# Side-chain changes in a minibinder against a Methylobacterium helix-turn-helix regulator

## The starting design

The starting design was a 63-residue minibinder with two helices joined by a long loop, and it could not be placed on its target with confidence. The target was a helix-turn-helix transcriptional regulator from Methylobacterium, possibly a single domain of that protein. All structures and outcomes here were computed, so better and worse reflect predicted interface quality, not measured affinity.

Target sequence: MHTNFMEARYTACEYVAMPQVSLPADRKEEIASRVRVLRKAYFETQVAAAGRCQVSTNTWNHYEKGRSPPSDPVMMKLKVLHGITRDWIMDGSLYGMPPDTQERLLKTPDPGTRSNRRRDAEKTSA

Starting binder sequence: MLYTAEEIKDLIDDKIDEKGDENDEKYGEYDPDGPGNWTNEEYQQLVALIKLYDWIEREILPQ

In silico complex, binder last:
């Protein structure tokens, strides 16, 4: 039996996979901020948001801390539940989002993270 | 040492971050779509901290 070697038109490899670049820290924080905003706007607590999106509370907290962006299944649930689009979560774009959803998200302040409160505490210790 | 309620909330948030870092070190990067790496005890400890954080923010601190 002869070995079938097209030799090789692509002998080095079929292709070099595109490098996977992790999201920049600033973009991860921007996504996390929008996750906190939507959670405050529609769910109040992290436990409630996690339950509705069928993830653990710890997974939801990871989204709000910017450790990982929301998964595609979670973003689909948020779209179905409230009309929140992937483009808004990932990029901040209002395009394609229902007007009522836009208004609610825009009026809801980011509840923030410990980083903001830590900076305030350091100022008082000076 | 006196702590305000907001400072206690920040210390809880620091503990939440510490447990997340410990888990990443033990189990590698957390995959929210994966089977999970946390033991039930680790999970419940973190949930309790998150609930306490939320409670201070909603019920103790000014809105």
């Amino acid at each position: 039996m002869h070995t079938n070697f097209m030799e090789a038109r692509y002998t080095a490899c079929e292709y070099v996979a595109m490098p996977q670049v992790s999201l920049p820290a600033d973009r991860k924080e921007e996504i996390a901020s929008r996750v906190r905003v939507l959670r405050k706007a529609y769910f109040e607590t992290q436990v409630a948001a996690a339950g509705r999106c069928q993830v653990s509370t710890n997974t939801w907290n990871h989204y709000e801390k910017g450790r990982s962006p929301p998964s595609d299944p979670v973003m689909m649930k948020l779209k179905v539940l409230h009309g929140i689009t992937r483009d808004w979560i990932m990029d901040g774009s209002l395009y394609g989002m229902p007007p009522d959803t836009q208004e609610r998200l825009l009026k809801t302040p980011d509840p923030g993270t410990r980083s903001n409160r830590r900076r305030d505490a350091e100022k008082t210790s000076a | 040492m006196l702590y305000t309620a907001e400072e206690i909330k920040d210390l809880i948030d620091d503990k939440i971050d510490e447990k997340g870092d410990e888990n990443d070190e033990k189990y590698g990067e957390y995959d929210p779509d994966g089977p999970g790496n946390w033991t039930n005890e680790e999970y419940q400890q973190l949930v309790a901290l998150i609930k306490l954080y939320d409670w201070i923010e909603r019920e103790i601190l000014p809105q």

Each variant was made from the working design, the best sequence up to that point, and compared with it. Residues belong to the binder unless marked as the target's.

## Side chains on the two helices

D54G, in helix 2, scored below the starting design. Neither sequence had a reliable placement, so no particular contact could be blamed. Glycine removes the carboxylate and tends to loosen a helix, and either effect may have mattered.

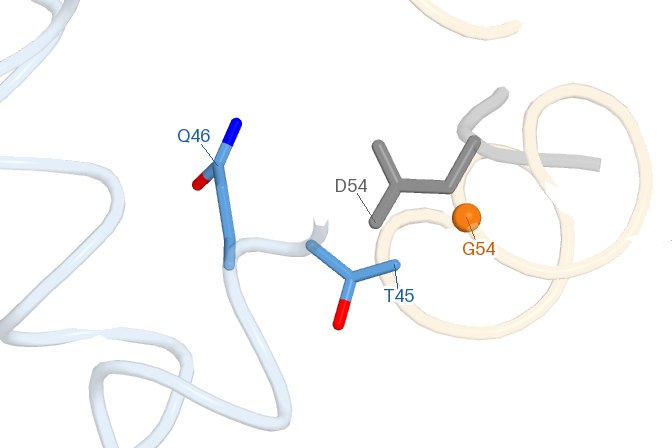
D54G near target T45 and Q46, with the old side chain in gray, the new one in orange and target residues in blue. Throughout, dashed lines are the polar contacts of just the one model drawn; the text follows the consensus of the predictions, so the two can differ.

The combination of D33Y in the loop with E42Y and D54L in helix 2 was predicted to destabilize the complex. It exchanged acidic side chains for larger, more hydrophobic ones, but the placement stayed uncertain and their effects could not be separated.

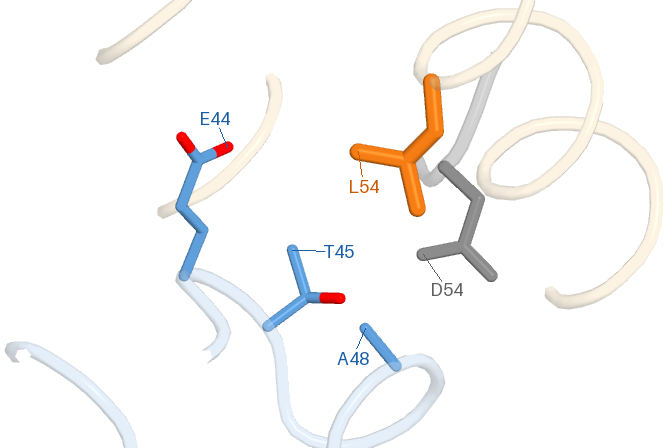
D54L near target E44, T45 and A48, with the old binder laid onto the new pose.

A variant carrying E6D in helix 1 and K51Q and D54E in helix 2 scored about level with the starting design. Both acids kept their charge, while the lysine became neutral but stayed polar. No dependable binding mode emerged.

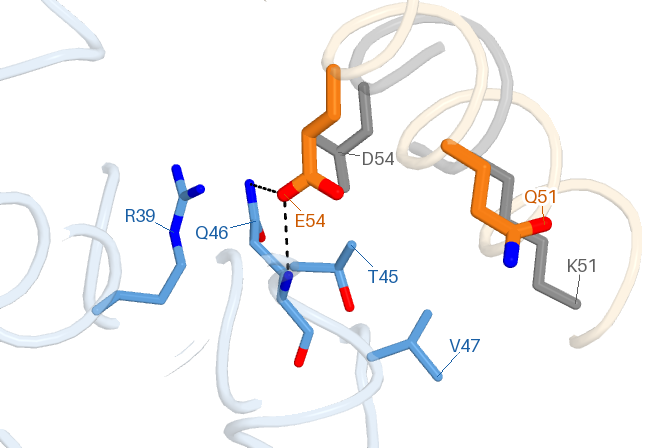
D54E and K51Q near target R39, T45, Q46 and V47.

I50G, in helix 2, scored below the starting design. Losing a branched hydrophobic side chain could cost both packing and helix stability, although the uncertain placement left this an inference.

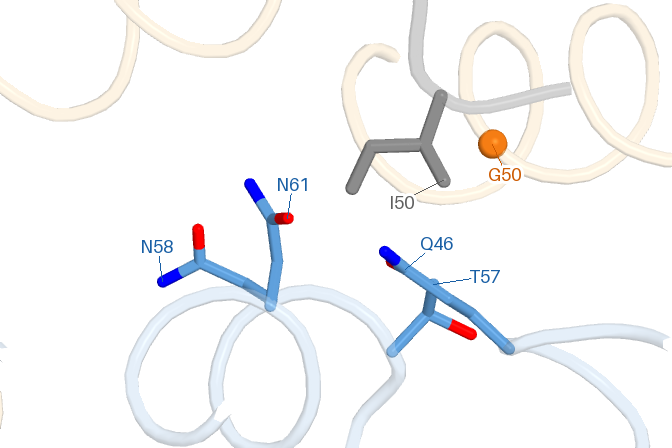
I50G near target Q46, T57, N58 and N61.

D14A left the score essentially unchanged. It replaced an acid in helix 1 with a small, helix-favoring residue, and the binder still lacked a convincing position. None of these mutations was retained.

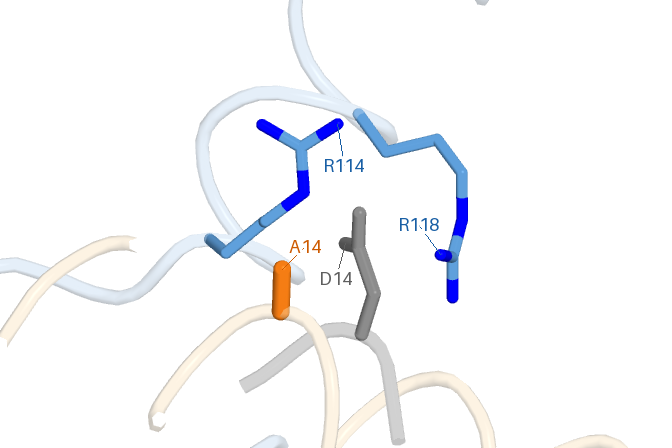
D14A near target R114 and R118.

## The connecting loop and its flanks

Together, G20S in helix 1 and G36Q and W38Y in the loop scored far above the starting design, and this variant became the working design. The binder now took up a defined position. S20 lay in light contact with target H62 and R67, Y38 grazed target N58 and H62, and Q36 had no consistent partner. Such sparse contacts hardly explained the gain. Replacing the glycines may have restricted the backbone, or the smaller aromatic ring may have fitted more easily, but no single mutation could be credited.

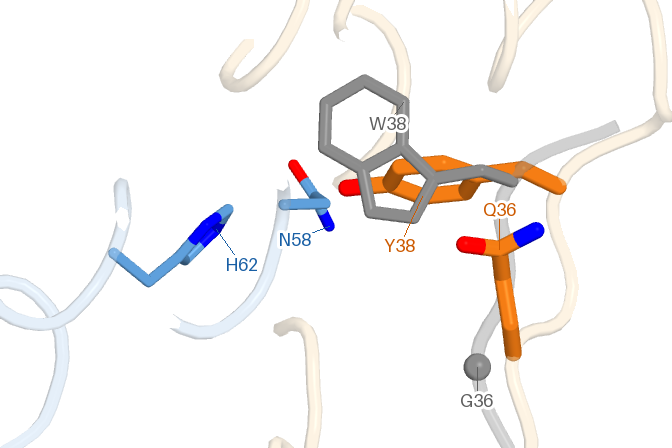
W38Y and G36Q near target N58 and H62.

Y43S, in helix 2, was predicted to destabilize the complex strongly. The tyrosine had rested against target S56 and N58, whereas serine offered only a hydrogen bond to target N58. Elsewhere, P32 came to lie against target Y63, and E6 lost its salt bridge to target R117, although K9 also escaped the like charge of that arginine. A small polar group apparently could not replace the ring's broad surface.

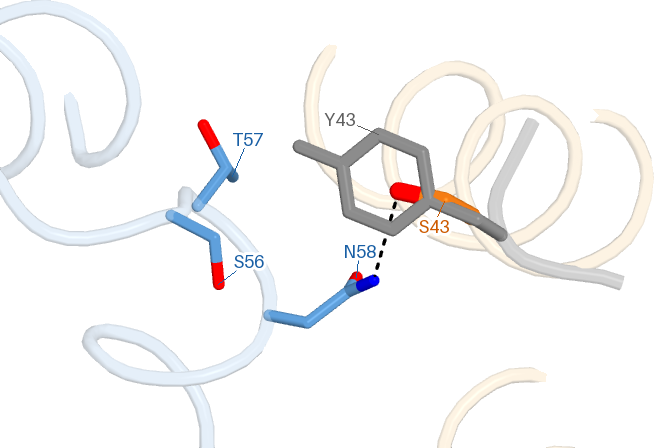
Y43S near target S56, T57 and N58.

The loop mutation P32F scored far below the working design. Proline had sat against target S68, while phenylalanine met target S71 and the binder shifted. The E6 salt bridge to target R117 disappeared, as did the backbone hydrogen bond between D13 and target K65 and the hydrogen bond from Y30 to target T59. The bulky ring, or the loss of proline's backbone constraint, probably disturbed the loop's fit.

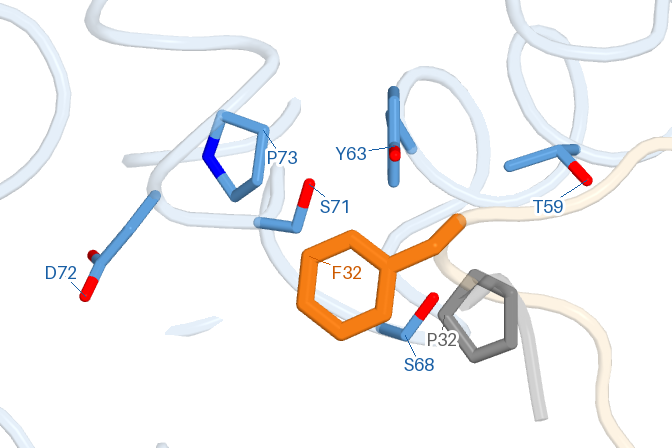
P32F near target T59, Y63, S68 and S71.

Y30Q, also in the loop, scored below the working design. Tyrosine had packed against target N58, T59 and H62 and hydrogen-bonded to the first two, but glutamine held no lasting contact. New hydrogen bonds joined the P32 backbone to target T59 and D33 to target Y63 and S71, while E6 and D10 lost their salt bridges to target R117. Hydrogen-bonding capacity without the ring seemed insufficient.

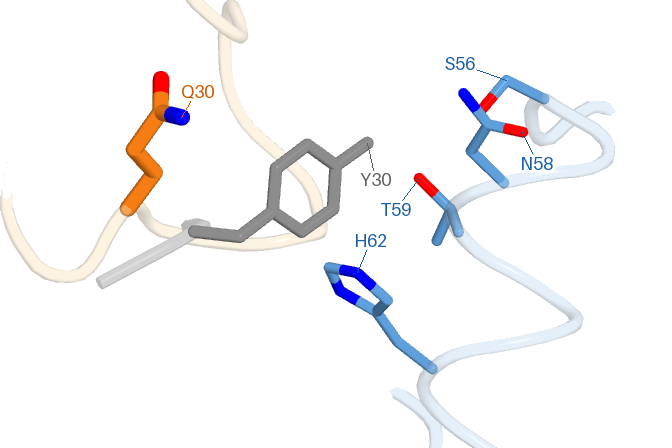
Y30Q near target S56, N58, T59 and H62.

With Y30K, the predicted complex was greatly destabilized. Lysine likewise kept none of the tyrosine's contacts. P32 and D33 found new partners at target T59 and Y63, but helix 1 lost the E6 salt bridge and the backbone hydrogen bond between D13 and target K65. Both substitutions suggested that this patch suits a flat ring better than a flexible polar chain.

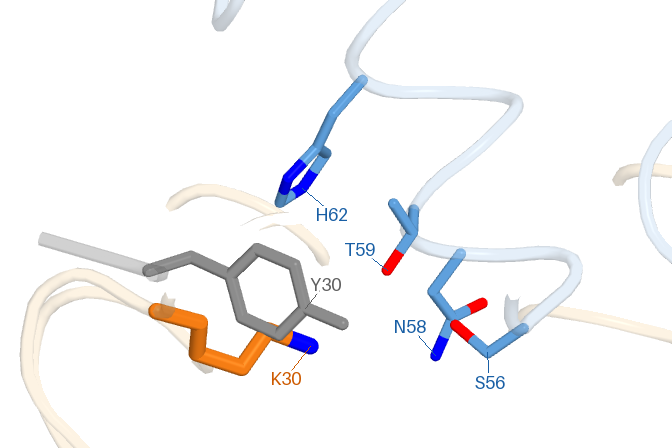
Y30K near target S56, N58, T59 and H62.

P32Y scored far below the working design. Proline's contact with target S68 gave way to only glancing contacts with target T59 and Y63. As with phenylalanine, a large aromatic side chain appeared to be a poor substitute for the compact, rigid proline.

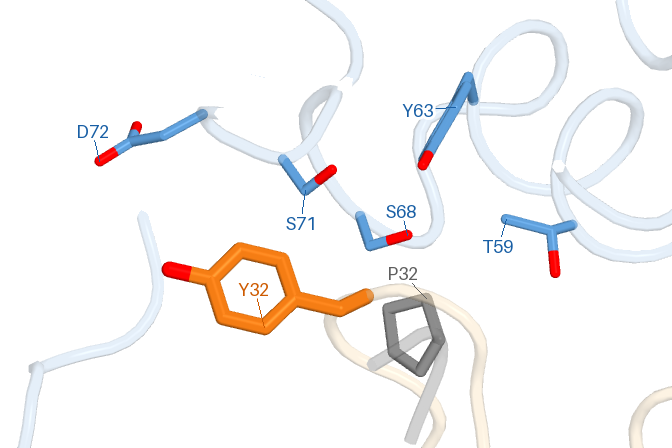
P32Y near target T59, Y63, S68 and S71.

D33S was predicted to stabilize the complex and was carried into the working design. The loop aspartate had only brushed target S71, and serine made no persistent contact. At a distance, K9 gained a hydrogen bond to the backbone of target P111. The benefit was therefore probably indirect, perhaps through a change in how the loop settled.

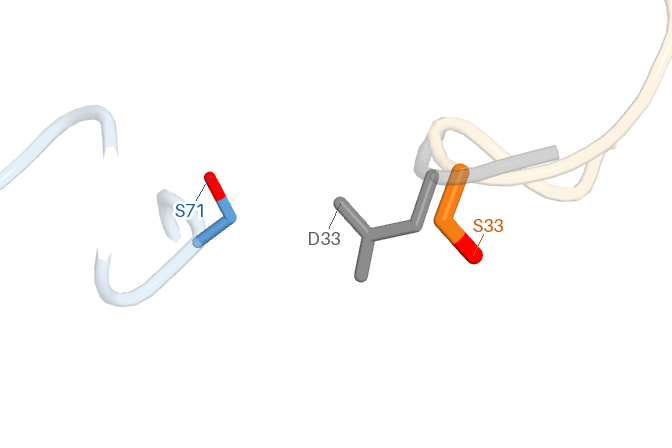
D33S near target S71.

On the S33 background, P32F scored far below the working design. Proline had lightly contacted target T59 and S68, whereas phenylalanine lay against target P69. D13 and D14 gained contacts with target R114, and D54 exchanged its hydrogen bond to target Q46 for one to the backbone of target V47. The hydrogen bonds linking K9 to target P111 and D13 to target K65 were lost. The loop change thus seemed to affect both helices.

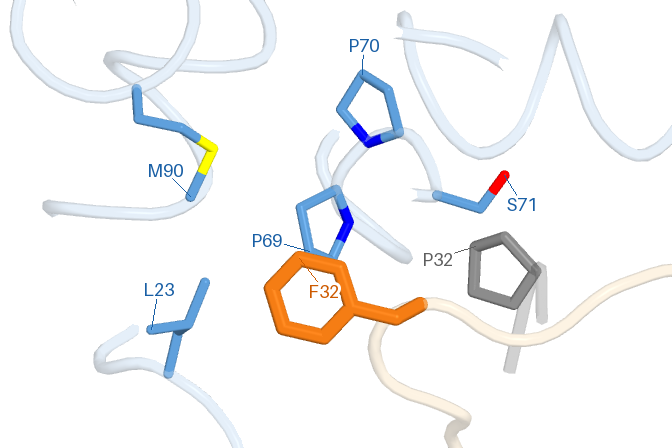
P32F near target L23, P69, P70, S71 and M90, with the old binder laid onto the new pose.

## Charged and polar positions in the helices and loop

D17E, in helix 1, scored below the working design. Glutamate preserved the salt bridges to target K65 and R67 and the backbone hydrogen bond with target R67, and it added packing against target K65. These contacts did not explain the decline, though the shorter aspartate may hold its charge in place more easily.

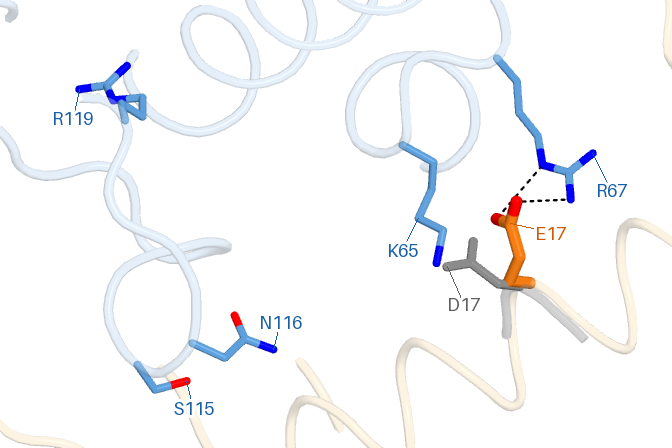
D17E near target K65 and R67.

S20E was predicted to destabilize the complex substantially. Serine had sat at the edge of target H62 and R67. Glutamate hydrogen-bonded to the histidine, but the binder moved, losing the D21 salt bridge to target R67, the D10 packing against target R114 and the backbone hydrogen bond between D13 and target K65. Even beside an arginine, this position seemed to have little room for a long acid.

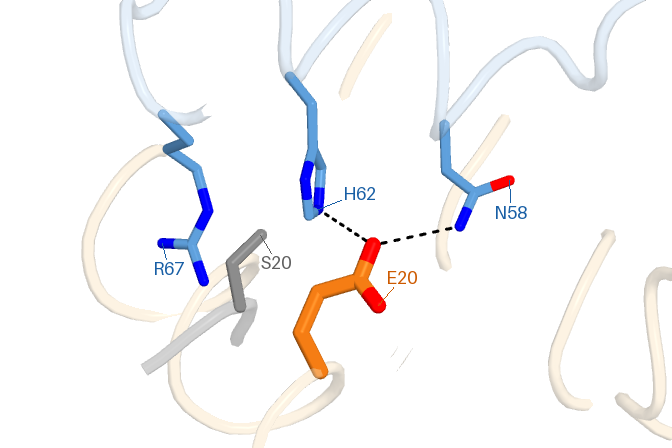
S20E near target N58, H62 and R67.

R58K, in helix 2, scored about the same as the working design and was not kept. Arginine had made marginal contact with target E44 and T45, and lysine only with target E44. Keeping the positive charge at this peripheral position apparently changed little.

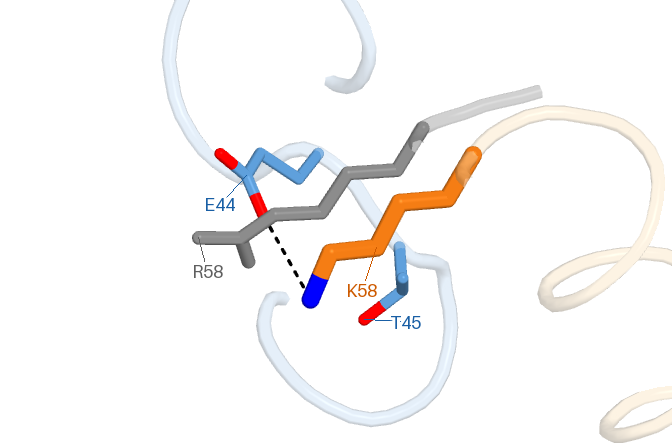
R58K near target E44 and T45.

Combining D13E in helix 1 with Y30K and D31A in the loop gave a score far below the working design. D13 had formed a salt bridge and a backbone hydrogen bond with target K65, Y30 had engaged target T59 and H62, and D31 had no regular partner. The variant could no longer be placed reliably. Y30K had been costly alone and probably contributed, but the roles of the other mutations remained unknown.

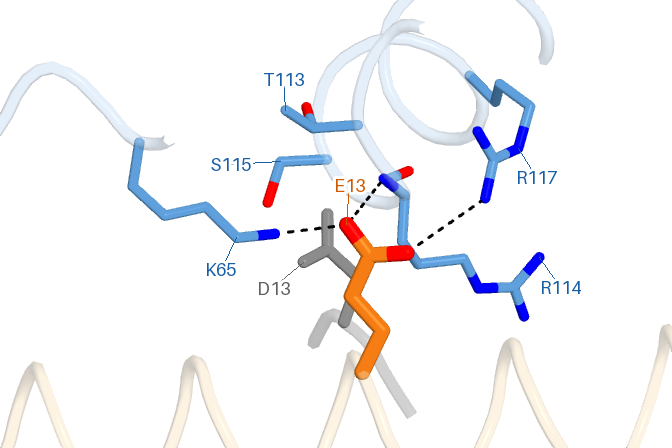
D13E near target K65, T113, R114, S115 and R117.

N23L, in helix 1, scored above the working design and was retained. Neither side chain made sustained contact with the target. However, Q36 gained a hydrogen bond to target N58, and Y43 gained one to the backbone of target T57. Leucine favors helices more than asparagine does, so it may have helped by steadying the binder itself.

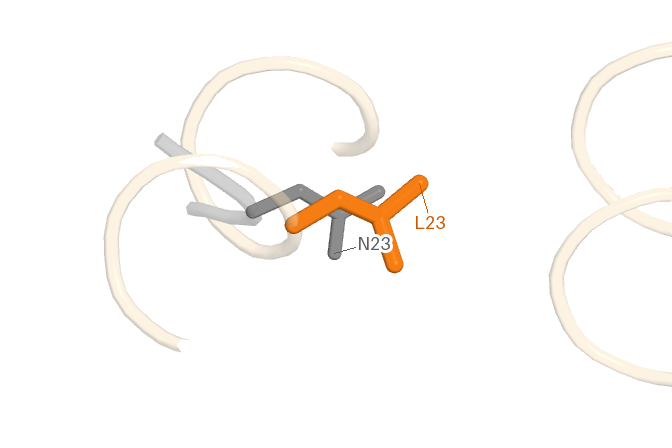
N23L, with no target residue close enough to be drawn.

On the L23 background, P32F was predicted to destabilize the complex severely. Phenylalanine pressed against target T59, where proline had made only light contact with target T59 and S68. Gains included an R58 salt bridge to target E44 and hydrogen bonds linking D17 to target R67 and D54 to target V47. K9, D13 and Y30 lost their hydrogen bonds to target P111, K65 and T59, respectively. Closer local packing again seemed to come at the expense of the wider fit.

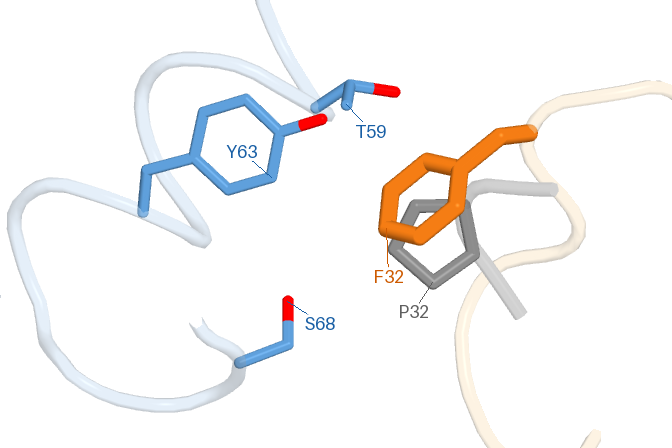
P32F near target T59, Y63 and S68.

## The final complex

The best design overall carried G20S, N23L, D33S, G36Q and W38Y. It scored far above the starting design and had a confidently predicted interface.

Final binder sequence: MLYTAEEIKDLIDDKIDEKSDELDEKYGEYDPSGPQNYTNEEYQQLVALIKLYDWIEREILPQ

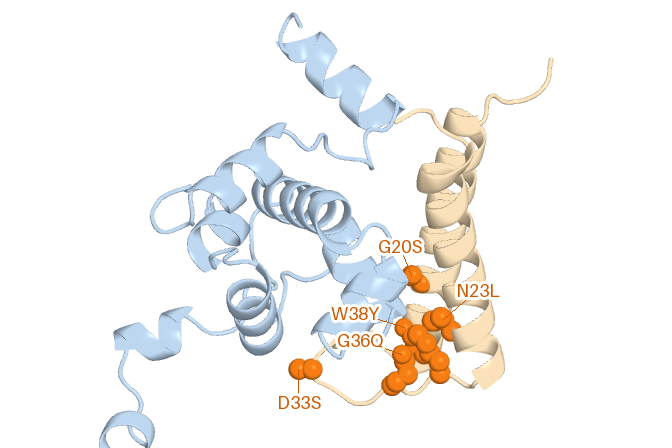
The whole final complex, with the target in pale blue, the binder in pale orange and side chains that differ from the start as orange spheres.

## What the target favors in a binder

The predictions favored an acidic face on helix 1 opposite the target's basic residues. D10, D13 and D14 formed salt bridges with target R114, D13 and D17 with target K65, and D17, D21 and D24 with target R67. K9 added a hydrogen bond to the backbone of target P111. Aspartate was preferred to glutamate at position 17, and a small serine to glutamate at position 20.

The target surface from S56 to H62 favored tyrosines at binder positions 30 and 43, which combined packing with hydrogen bonding, supported by Q36 and the hydrophobic L46, V47 and I50. Farther along helix 2, D54 hydrogen-bonded to target Q46 and E57 paired with target R39, while position 58 accepted arginine or lysine. Several of these contacts were never tested individually in a well-placed binder.

The predictions argued against aromatic replacements for P32, against small or flexible polar replacements for Y30 and Y43 and, less certainly, against glycine in helix 2. They favored serine at position 33 and leucine at position 23, neither of which held a steady target contact, suggesting that residues which position the interface can matter alongside those that form it.